The surface that this minibinder covers on its target, a DUF2314 domain-containing protein from Hymenobacter, is the exposed edge of a β-sheet, lined with aromatic and aliphatic side chains and flanked by loops. The binder lays its fourth strand along that edge, with its helices and other strands to either side.

Target sequence: MNCPAPLAAALQAVAAGLPDATNHYFVKANYYDHVDGDQERWWLAVMWLNEETSRNFELGPDALQLDVLLDGRRLAHWTRVSIPYAEIWDILHQRTKGSPNPNGWATLHYDHAAMRMPPVG

Starting binder sequence: GEVRIIFKGENISEDEALQIIEDHKKDFLSNPRLKALLNSSDYDIVITIEARATDDDDDGAGFVTLYPTIRFIDIADPSNVITIQILIMTRRN

Structure prediction before any mutation:
């Protein structure tokens, strides 16, 4: 896994925690790619990951890959996404059985220097 | 310049979508390029918000996905458009 050790540790903590339904994570990155789709890049303001929204979480050599529910539709629309490690600038964590509290997020990883706007068209 | 919002929702209201954006606006404003564009007087701004939500199942809250697209249209040259596409994916309240 070719990424800075602090980010690697944070992503390994996410991987370990995702099977527990009380763990909730926000991932913020400059962009994500569709593994099997168009090259259009979307700025990733926040992706909410938990046991229900994610599956097949994989720490590849240069990128995080996982299936996520991006379309807002129940379970029928899993999308395989890829997020290069260099583009991830914030990871937040909250442990709760209910809905996440807006003020309850704790930082697992923050790298302000990695934050940049994706290329514009 | 002018700011215009166009809302396209599936199973979610404009008020709910705007509240979710408000809850995450600190993340937007931490980006220095976006902040500079929002503060510039050189652009008309068109924000198109596509929003989709799933309803709760038996044991959980639903999910909301918002696709705000912000177009900065140069007032001096309207063919010069800067487009920023954003994903917000979070739990429905």
């Amino acid at each position: 896994m070719n990424c800075p050790a602090p980010l690697a540790a944070a992503l390994q903590a996410v991987a370990a925690g995702l099977p527990d339904a009380t763990n909730h994570y926000f991932v913020k990155a400059n962009y994500y790619d569709h593994v099997d789709g168009d090259q259009e890049r979307w700025w990733l303001a926040v992706m909410w990951l938990n046991e229900e929204t994610s599956r097949n979480f994989e720490l590849g050599p240069d990128a995080l890959q996982l299936d996520v529910l991006l379309d807002g539709r129940r379970l029928a629309h899993w999308t395989r996404v890829s997020i290069p490690y260099a583009e991830i600038w914030d990871i937040l964590h909250q442990r709760t059985k209910g809905s996440p509290n807006p003020n309850g997020w704790a930082t697992l990883h923050y790298d302000h220097a990695a934050m940049r706007m994706p290329p514009v068209g | 310049g002018e700011v215009r919002i166009i809302f396209k929702g599936e199973n979610i209201s404009e008020d709910e979508a705007l509240q979710i954006i408000e809850d995450h606006k600190k993340d937007f404003l931490s980006n220095p390029r976006l902040k500079a564009l929002l503060n510039s007087s050189d652009y008309d701004i068109v924000i198109t918000i596509e929003a989709r939500a799933t309803d709760d199942d038996d044991d959980g809250a639903g999910f909301v996905t918002l696709y705000p697209t912000i177009r900065f249209i140069d007032i001096a040259d309207p063919s010069n458009v800067i487009t920023i596409q954003i994903l917000i994916m979070t739990r429905r309240n």

Every structure and effect described here is computed rather than measured. Each step alters the template, meaning the best design so far, and is judged against it.

## Step 1: R52Q/V81L/M89W

Binder Arg52 forms a salt bridge with target Asp71, and binder Val81 grazes target Gly121. In the binder's fourth strand, Met89 pairs its backbone with target Val46 and Trp48 and rests against Met47, Thr53 and Leu69. Should R52Q/V81L/M89W bind worse than the template?

Prediction: Yes, worse. The variant has no reliable pose, so its contacts cannot explain the loss. Tryptophan may be too bulky here, but no single substitution can be blamed.

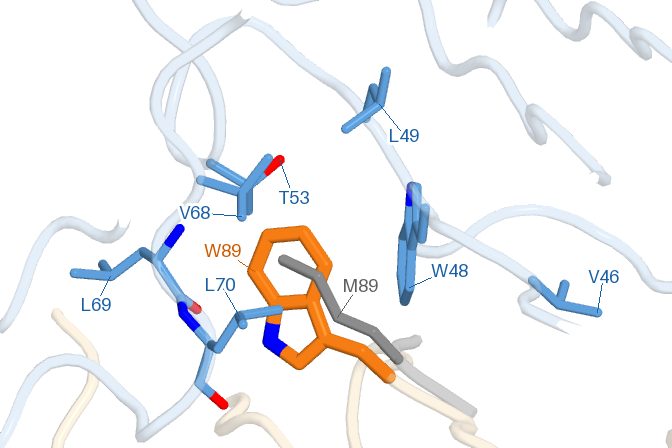
M89W is shown with the old side chain gray, the new one orange, and target residues, including Val46, Trp48, Thr53 and Leu69, blue. Here and below, any dashes link polar atoms that lie close in one sampled model; the text counts only contacts that most of the models share.

## Step 2: H24F

His24, in the binder's first helix, lies against target Val46. Is H24F expected to increase affinity?

Prediction: No, a decrease is expected. Phenylalanine might seem a natural partner for valine, but the variant cannot be placed with confidence, and the cause stays open.

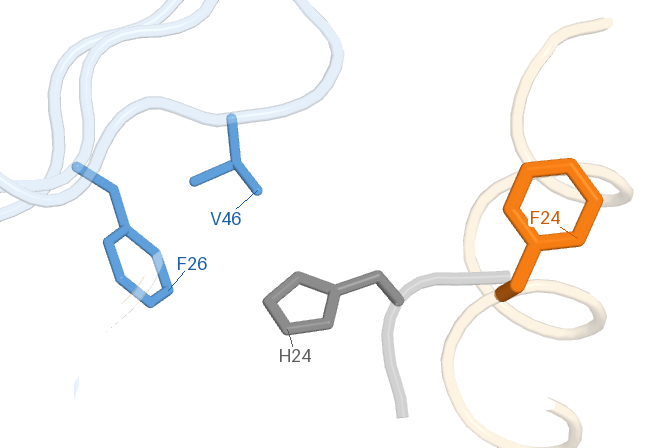
H24F is shown near target Phe26 and Val46, with the variant laid onto the earlier design's pose.

## Step 3: I88T

Target Val46 also touches Ile88 of the binder's fourth strand. Could I88T boost binding?

Prediction: No, it likely reduces binding. No dependable pose emerges, although putting a hydroxyl into a hydrophobic contact is a plausible cost.

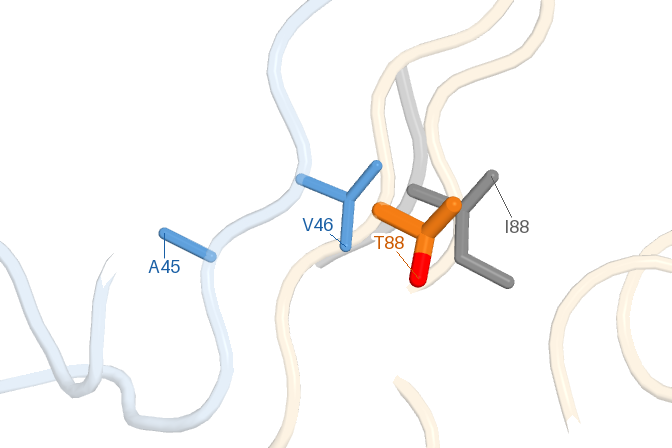
I88T is shown beside target Ala45 and Val46.

## Step 4: T83Y

Thr83, on the same binder strand, only brushes target Val120. How is binding affected by T83Y?

Prediction: Negatively. The modelled placement is too uncertain to say why. The starting design remains the template.

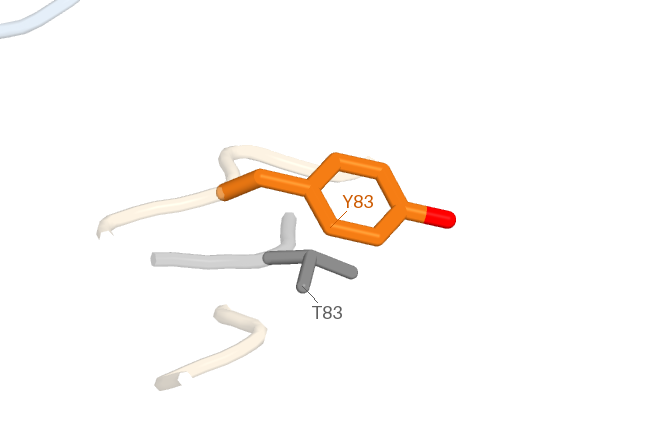
T83Y is shown with no target residue close enough to draw.

## Step 5: R91P

Arg91, at the end of the binder's fourth strand, contacts target Trp48, Ser99 and Pro100 and hydrogen-bonds to the backbone of Gly98. Should R91P bind worse than the template?

Prediction: No, it should bind far better. Proline gives up the hydrogen bond and nestles against target Phe26, Trp48 and Pro100, while binder Asn31 gains contact with target Met117. A compact nonpolar ring probably suits this cluster of rings better than a flexible, charged chain does. R91P is carried forward.

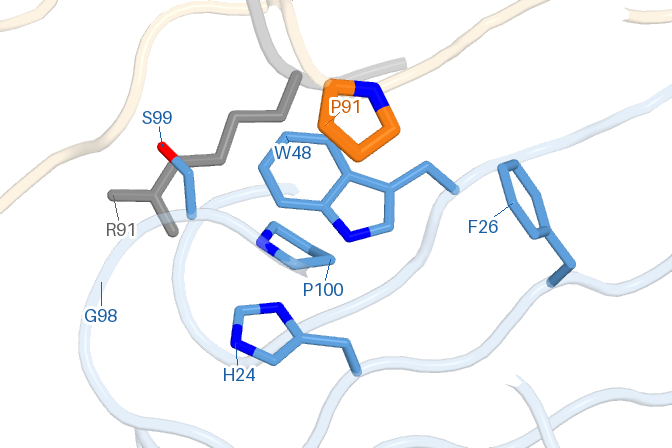
R91P is shown among target Phe26, Trp48, Gly98, Ser99 and Pro100.

## Step 6: T65H

In this template, Thr65 of the binder's third strand only skims the target loop from Leu69 to Gly72. Is T65H expected to increase affinity?

Prediction: Yes, an increase is expected. Histidine hydrogen-bonds to the backbones of target Leu69 and Leu70 and leans on Leu70, so its longer reach may close a gap. Binder Leu34 and Ile84 also pick up target Trp43. His65 joins the template.

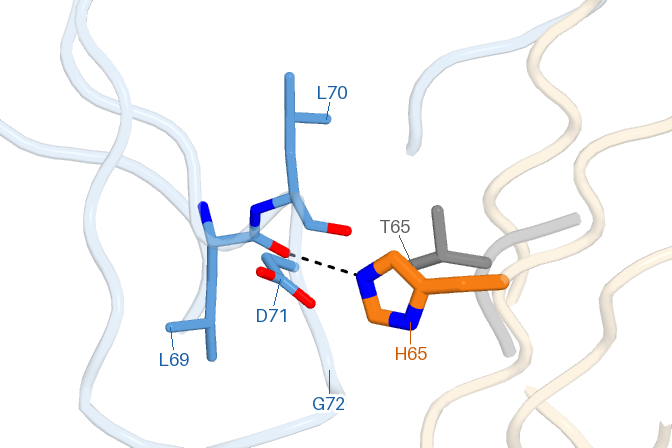
T65H is shown beside target Leu69, Leu70, Asp71 and Gly72.

## Step 7: N31Y/D59S/H65T

Asn31, between the binder's helices, touches target Trp43 and Met117. Asp59, in a binder loop, grazes target Glu52, and binder His65 holds the backbone bonds just described. Could N31Y/D59S/H65T boost binding?

Prediction: Yes, it likely does. Tyr31 hydrogen-bonds to target Asn30 and Trp89 and lies against Leu44, Met115, Arg116 and Met117. Ser59 makes only glancing contact, and the restored Thr65 bonds to the backbone of target Leu70. The tyrosine offers the most obvious explanation, but this step cannot apportion credit. All three substitutions are kept.

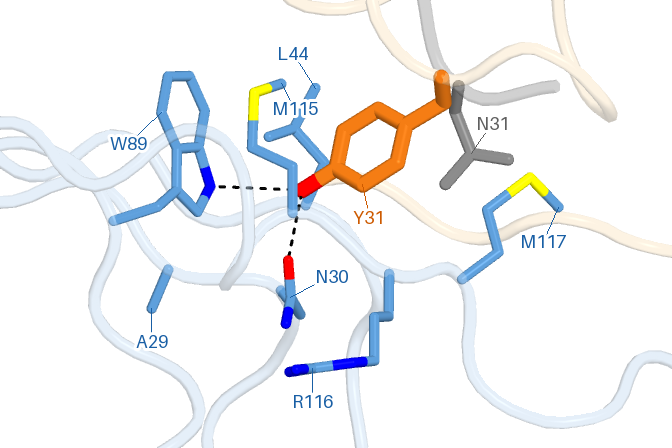
N31Y is shown among target Asn30, Leu44, Trp89, Met115, Arg116 and Met117.

## Step 8: E10D

Glu10, in the binder's first strand, has no consistent target contact in this template. How is binding affected by E10D?

Prediction: Hardly at all. Aspartate forms a salt bridge with target Arg74, but such a pair may gain little if water competes for both charges. The template keeps Glu10.

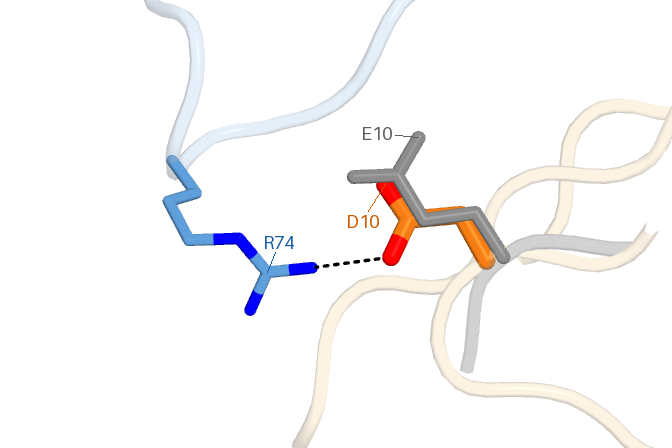
E10D is shown with target Arg74.

## Step 9: D57A

Asp57, in the loop between the binder's second and third strands, lies against target Arg73 and forms a salt bridge with it. Should D57A bind worse than the template?

Prediction: Yes, worse. Alanine makes no lasting contact, and binder Thr54 loses its hydrogen bond to the Arg73 backbone. This charge pair seems to help secure the surrounding loop, and Asp57 stays.

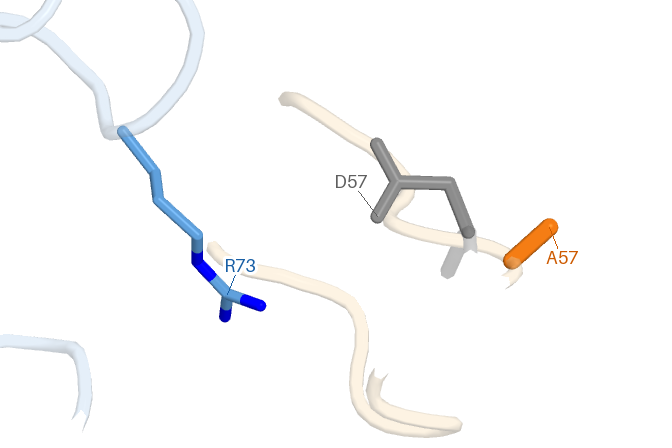
D57A is shown with target Arg73.

## Step 10: A61V

In the same binder loop, Ala61 touches target Ser99 and hydrogen-bonds through its backbone to target Arg73. Is A61V expected to increase affinity?

Prediction: Yes, it is expected to rise. Valine keeps those contacts and also reaches target Trp48 and Gly98, probably filling space that alanine leaves empty. Val61 enters the template.

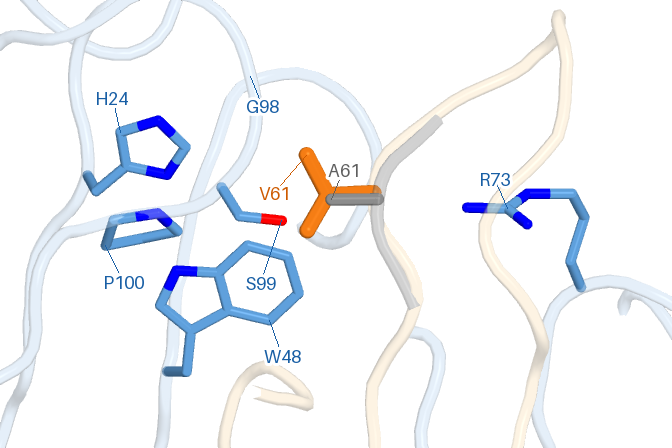
A61V is shown among target Trp48, Arg73, Gly98 and Ser99.

## Step 11: D27Y/R33M/G60S

Asp27, in the binder's first helix, forms a salt bridge with target Lys28, touches Val46 and Trp89, and sits near the like-charged Asp90. Arg33, in its second helix, meets target Met117, and the backbone of its loop residue Gly60 bonds to target Arg73. Could D27Y/R33M/G60S boost binding?

Prediction: No, binding likely stays level. Tyr27 trades the salt bridge for packing against target Ala45 and Trp89, Met33 still meets Met117, and Ser60 bonds to target Glu52 instead. Gains and losses may cancel, and none of these substitutions is kept.

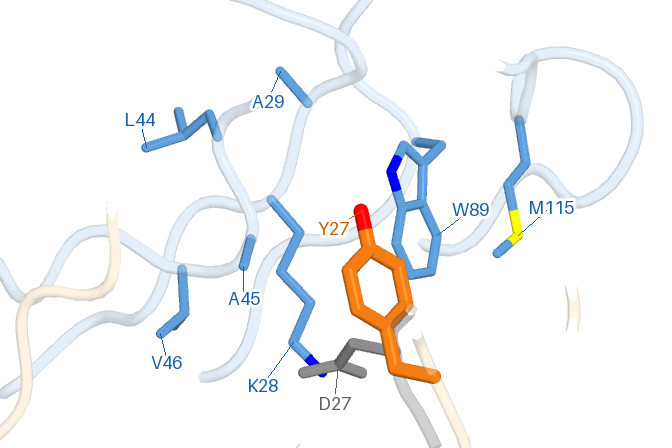
D27Y is shown near target Lys28, Ala45, Val46 and Trp89.

## Step 12: D27Q

Binder Asp27 therefore still sits near both Lys28 and Asp90 of the target. How is binding affected by D27Q?

Prediction: It isn't, really. Glutamine hydrogen-bonds to Lys28 and keeps touching target Trp89. Removing the charge plausibly sacrifices an attraction while relieving a repulsion. The template is unchanged.

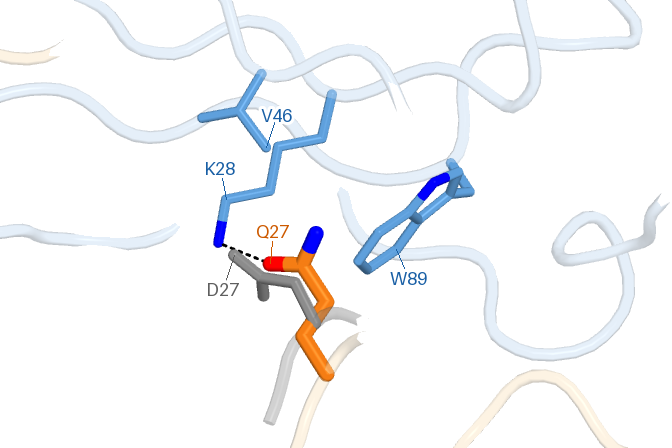
D27Q is shown with target Lys28, Val46 and Trp89.

## Step 13: T65D

Binder Thr65 rests on target Leu70 and hydrogen-bonds to its backbone. Should T65D bind worse than the template?

Prediction: Yes, far worse. Aspartate bonds to the backbones of target Asp71 and Gly72, but brings its negative charge close to that of Asp71. Threonine and histidine both avoid this repulsion and can pack against Leu70, which may explain the difference.

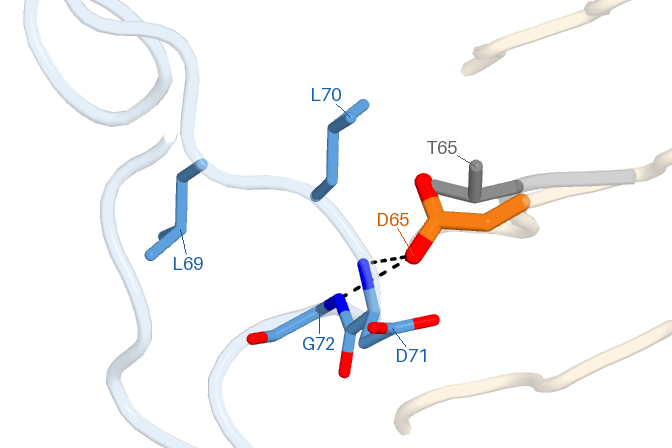
T65D is shown beside target Leu69, Leu70, Asp71 and Gly72.

## Step 14: N93L

Asn93, at the binder's C-terminus, lightly touches target Pro100 and Pro102. Is N93L expected to increase affinity?

Prediction: No, essentially no change is expected. Leucine merely brushes Pro102, presumably burying little surface. A salt bridge that binder Glu10 makes with target Arg74 in this template disappears without evident cost.

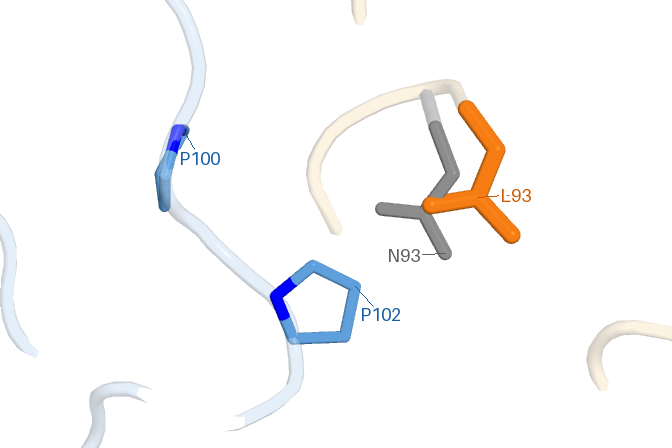
N93L is shown near target Pro100 and Pro102.

## Step 15: N93H

The binder retains Asn93, at the fringe of those same target prolines. Could N93H boost binding?

Prediction: No, binding likely holds steady. Histidine does settle against target Pro102, but a chain end may be too mobile for this to matter. Asn93 stays.

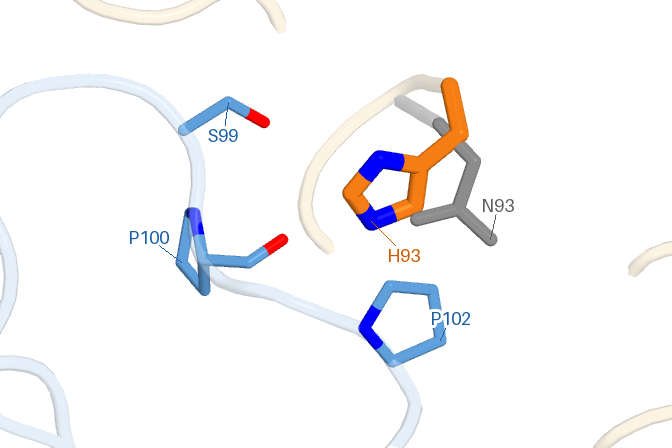
N93H is shown near target Ser99, Pro100 and Pro102.

## Step 16: D55Y

Asp55, in the loop after the binder's second strand, hydrogen-bonds through its backbone to target Arg73. How is binding affected by D55Y?

Prediction: Very negatively. Tyrosine finds no stable contact, binder Arg52 loses its salt bridge with target Asp71, and binder Thr54 loses its bond to the Arg73 backbone. The spread of these losses suggests that aspartate supports a loop shape on which its neighbours depend.

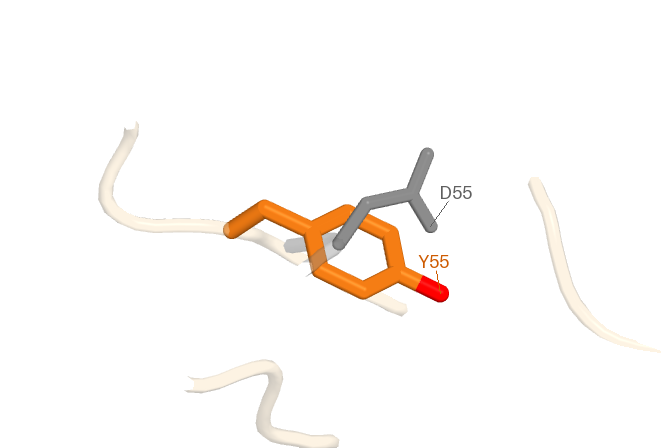
D55Y is shown with no target residue near enough to draw.

## Step 17: F28R

Phe28, in the binder's first helix, presses against target Leu44 and Val46. Should F28R bind worse than the template?

Prediction: Yes, it should bind worse. Arginine forms a salt bridge with target Asp90 and a hydrogen bond with target Thr107, but these apparently fail to repay the lost hydrophobic packing. Binder Ser30 also parts from target Met115.

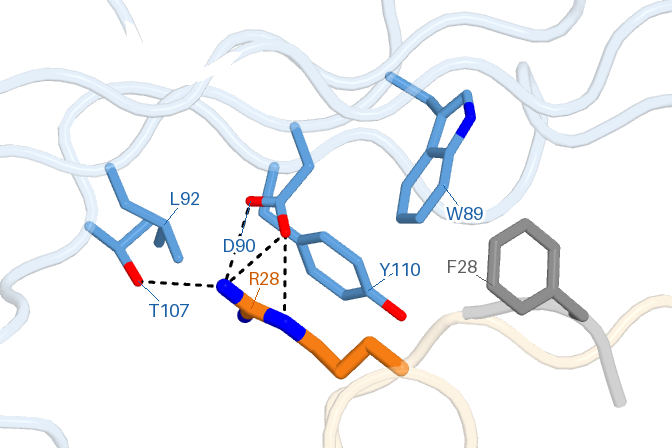
F28R is shown near target Trp89, Asp90 and Thr107, with the old binder laid onto the new pose.

## Step 18: Y31H

Binder Tyr31 hydrogen-bonds to target Asn30 and Trp89 while lying among Leu44, Trp89, Met115, Arg116 and Met117. Is Y31H expected to increase affinity?

Prediction: No, it is expected to fall. Histidine keeps most of the packing and bonds to the backbone of target Arg116, but no longer engages Asn30 or Trp89. Tyrosine's length and hydroxyl therefore seem to matter.

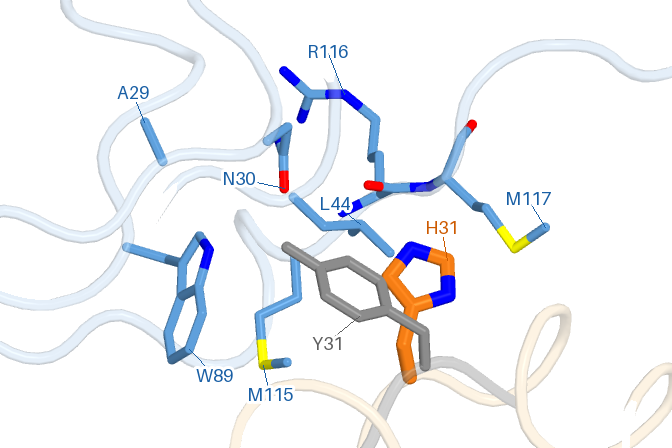
Y31H is shown among target Asn30, Leu44, Trp89, Met115, Arg116 and Met117.

## Step 19: V61T

Binder Val61 contacts target Trp48, Gly98 and Ser99, with its backbone bonded to target Arg73. Could V61T boost binding?

Prediction: No, it likely weakens binding. Threonine adds a backbone bond to target Glu52 but loses Gly98, and binder Asp57 no longer packs against Arg73. Since threonine and valine are similar in shape, the site probably prefers a methyl to a hydroxyl. Val61 stays.

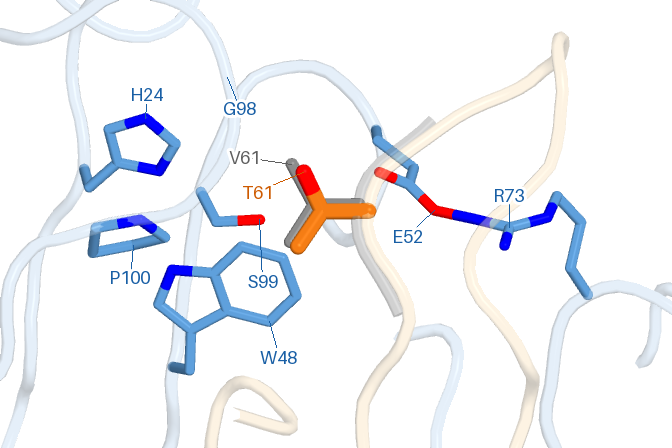
V61T is shown among target Trp48, Glu52, Arg73, Gly98 and Ser99.

## What the target wants

The best design overall is the template from step 10, which differs from the start by N31Y/D59S/A61V/R91P. It is predicted to bind far better than the start, with a confidently modelled interface.

Final binder sequence: GEVRIIFKGENISEDEALQIIEDHKKDFLSYPRLKALLNSSDYDIVITIEARATDDDDSGVGFVTLYPTIRFIDIADPSNVITIQILIMTPRN

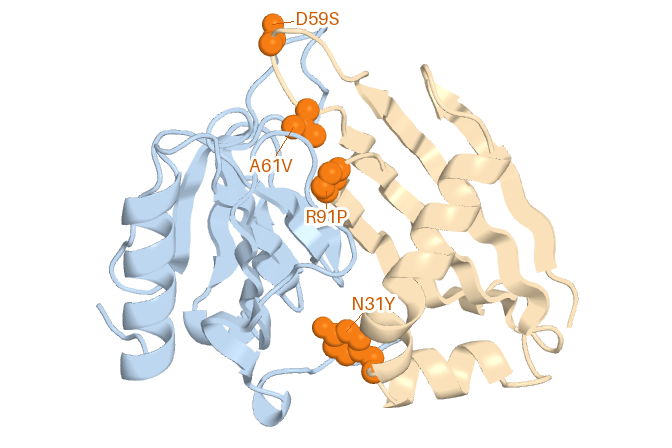
The whole final complex is shown with the target pale blue, the binder pale orange, and the side chains that differ from the start as orange spheres.

The predictions favor a binder whose Gln85, Leu87 and Met89 pair backbone to backbone with the target's sheet edge, supported by hydrophobic side chains at binder positions 28 and 88. Around target Trp48, they favor compact nonpolar residues, namely proline at binder position 91 and valine at 61. At binder position 31 they favor tyrosine, which combines packing with hydrogen bonds to target Asn30 and Trp89.

The target loop carrying Asp71 and Arg73 calls for polar partners. Here the favored binder keeps Arg52, Asp55 and Asp57 and has an uncharged hydrogen-bonding residue at 65. The best design has threonine there, although histidine ranks higher in the one comparison that isolates the two.

The substitutions tried at binder positions 10, 27 and 93 make little predicted difference. The ones most worth avoiding are aspartate at 65 and tyrosine at 55, followed by removing the charge at 57, placing polar side chains at 28, 61 or 88, and shortening Tyr31 to histidine. H24F and T83Y are also disfavored, for reasons the contacts leave unexplained.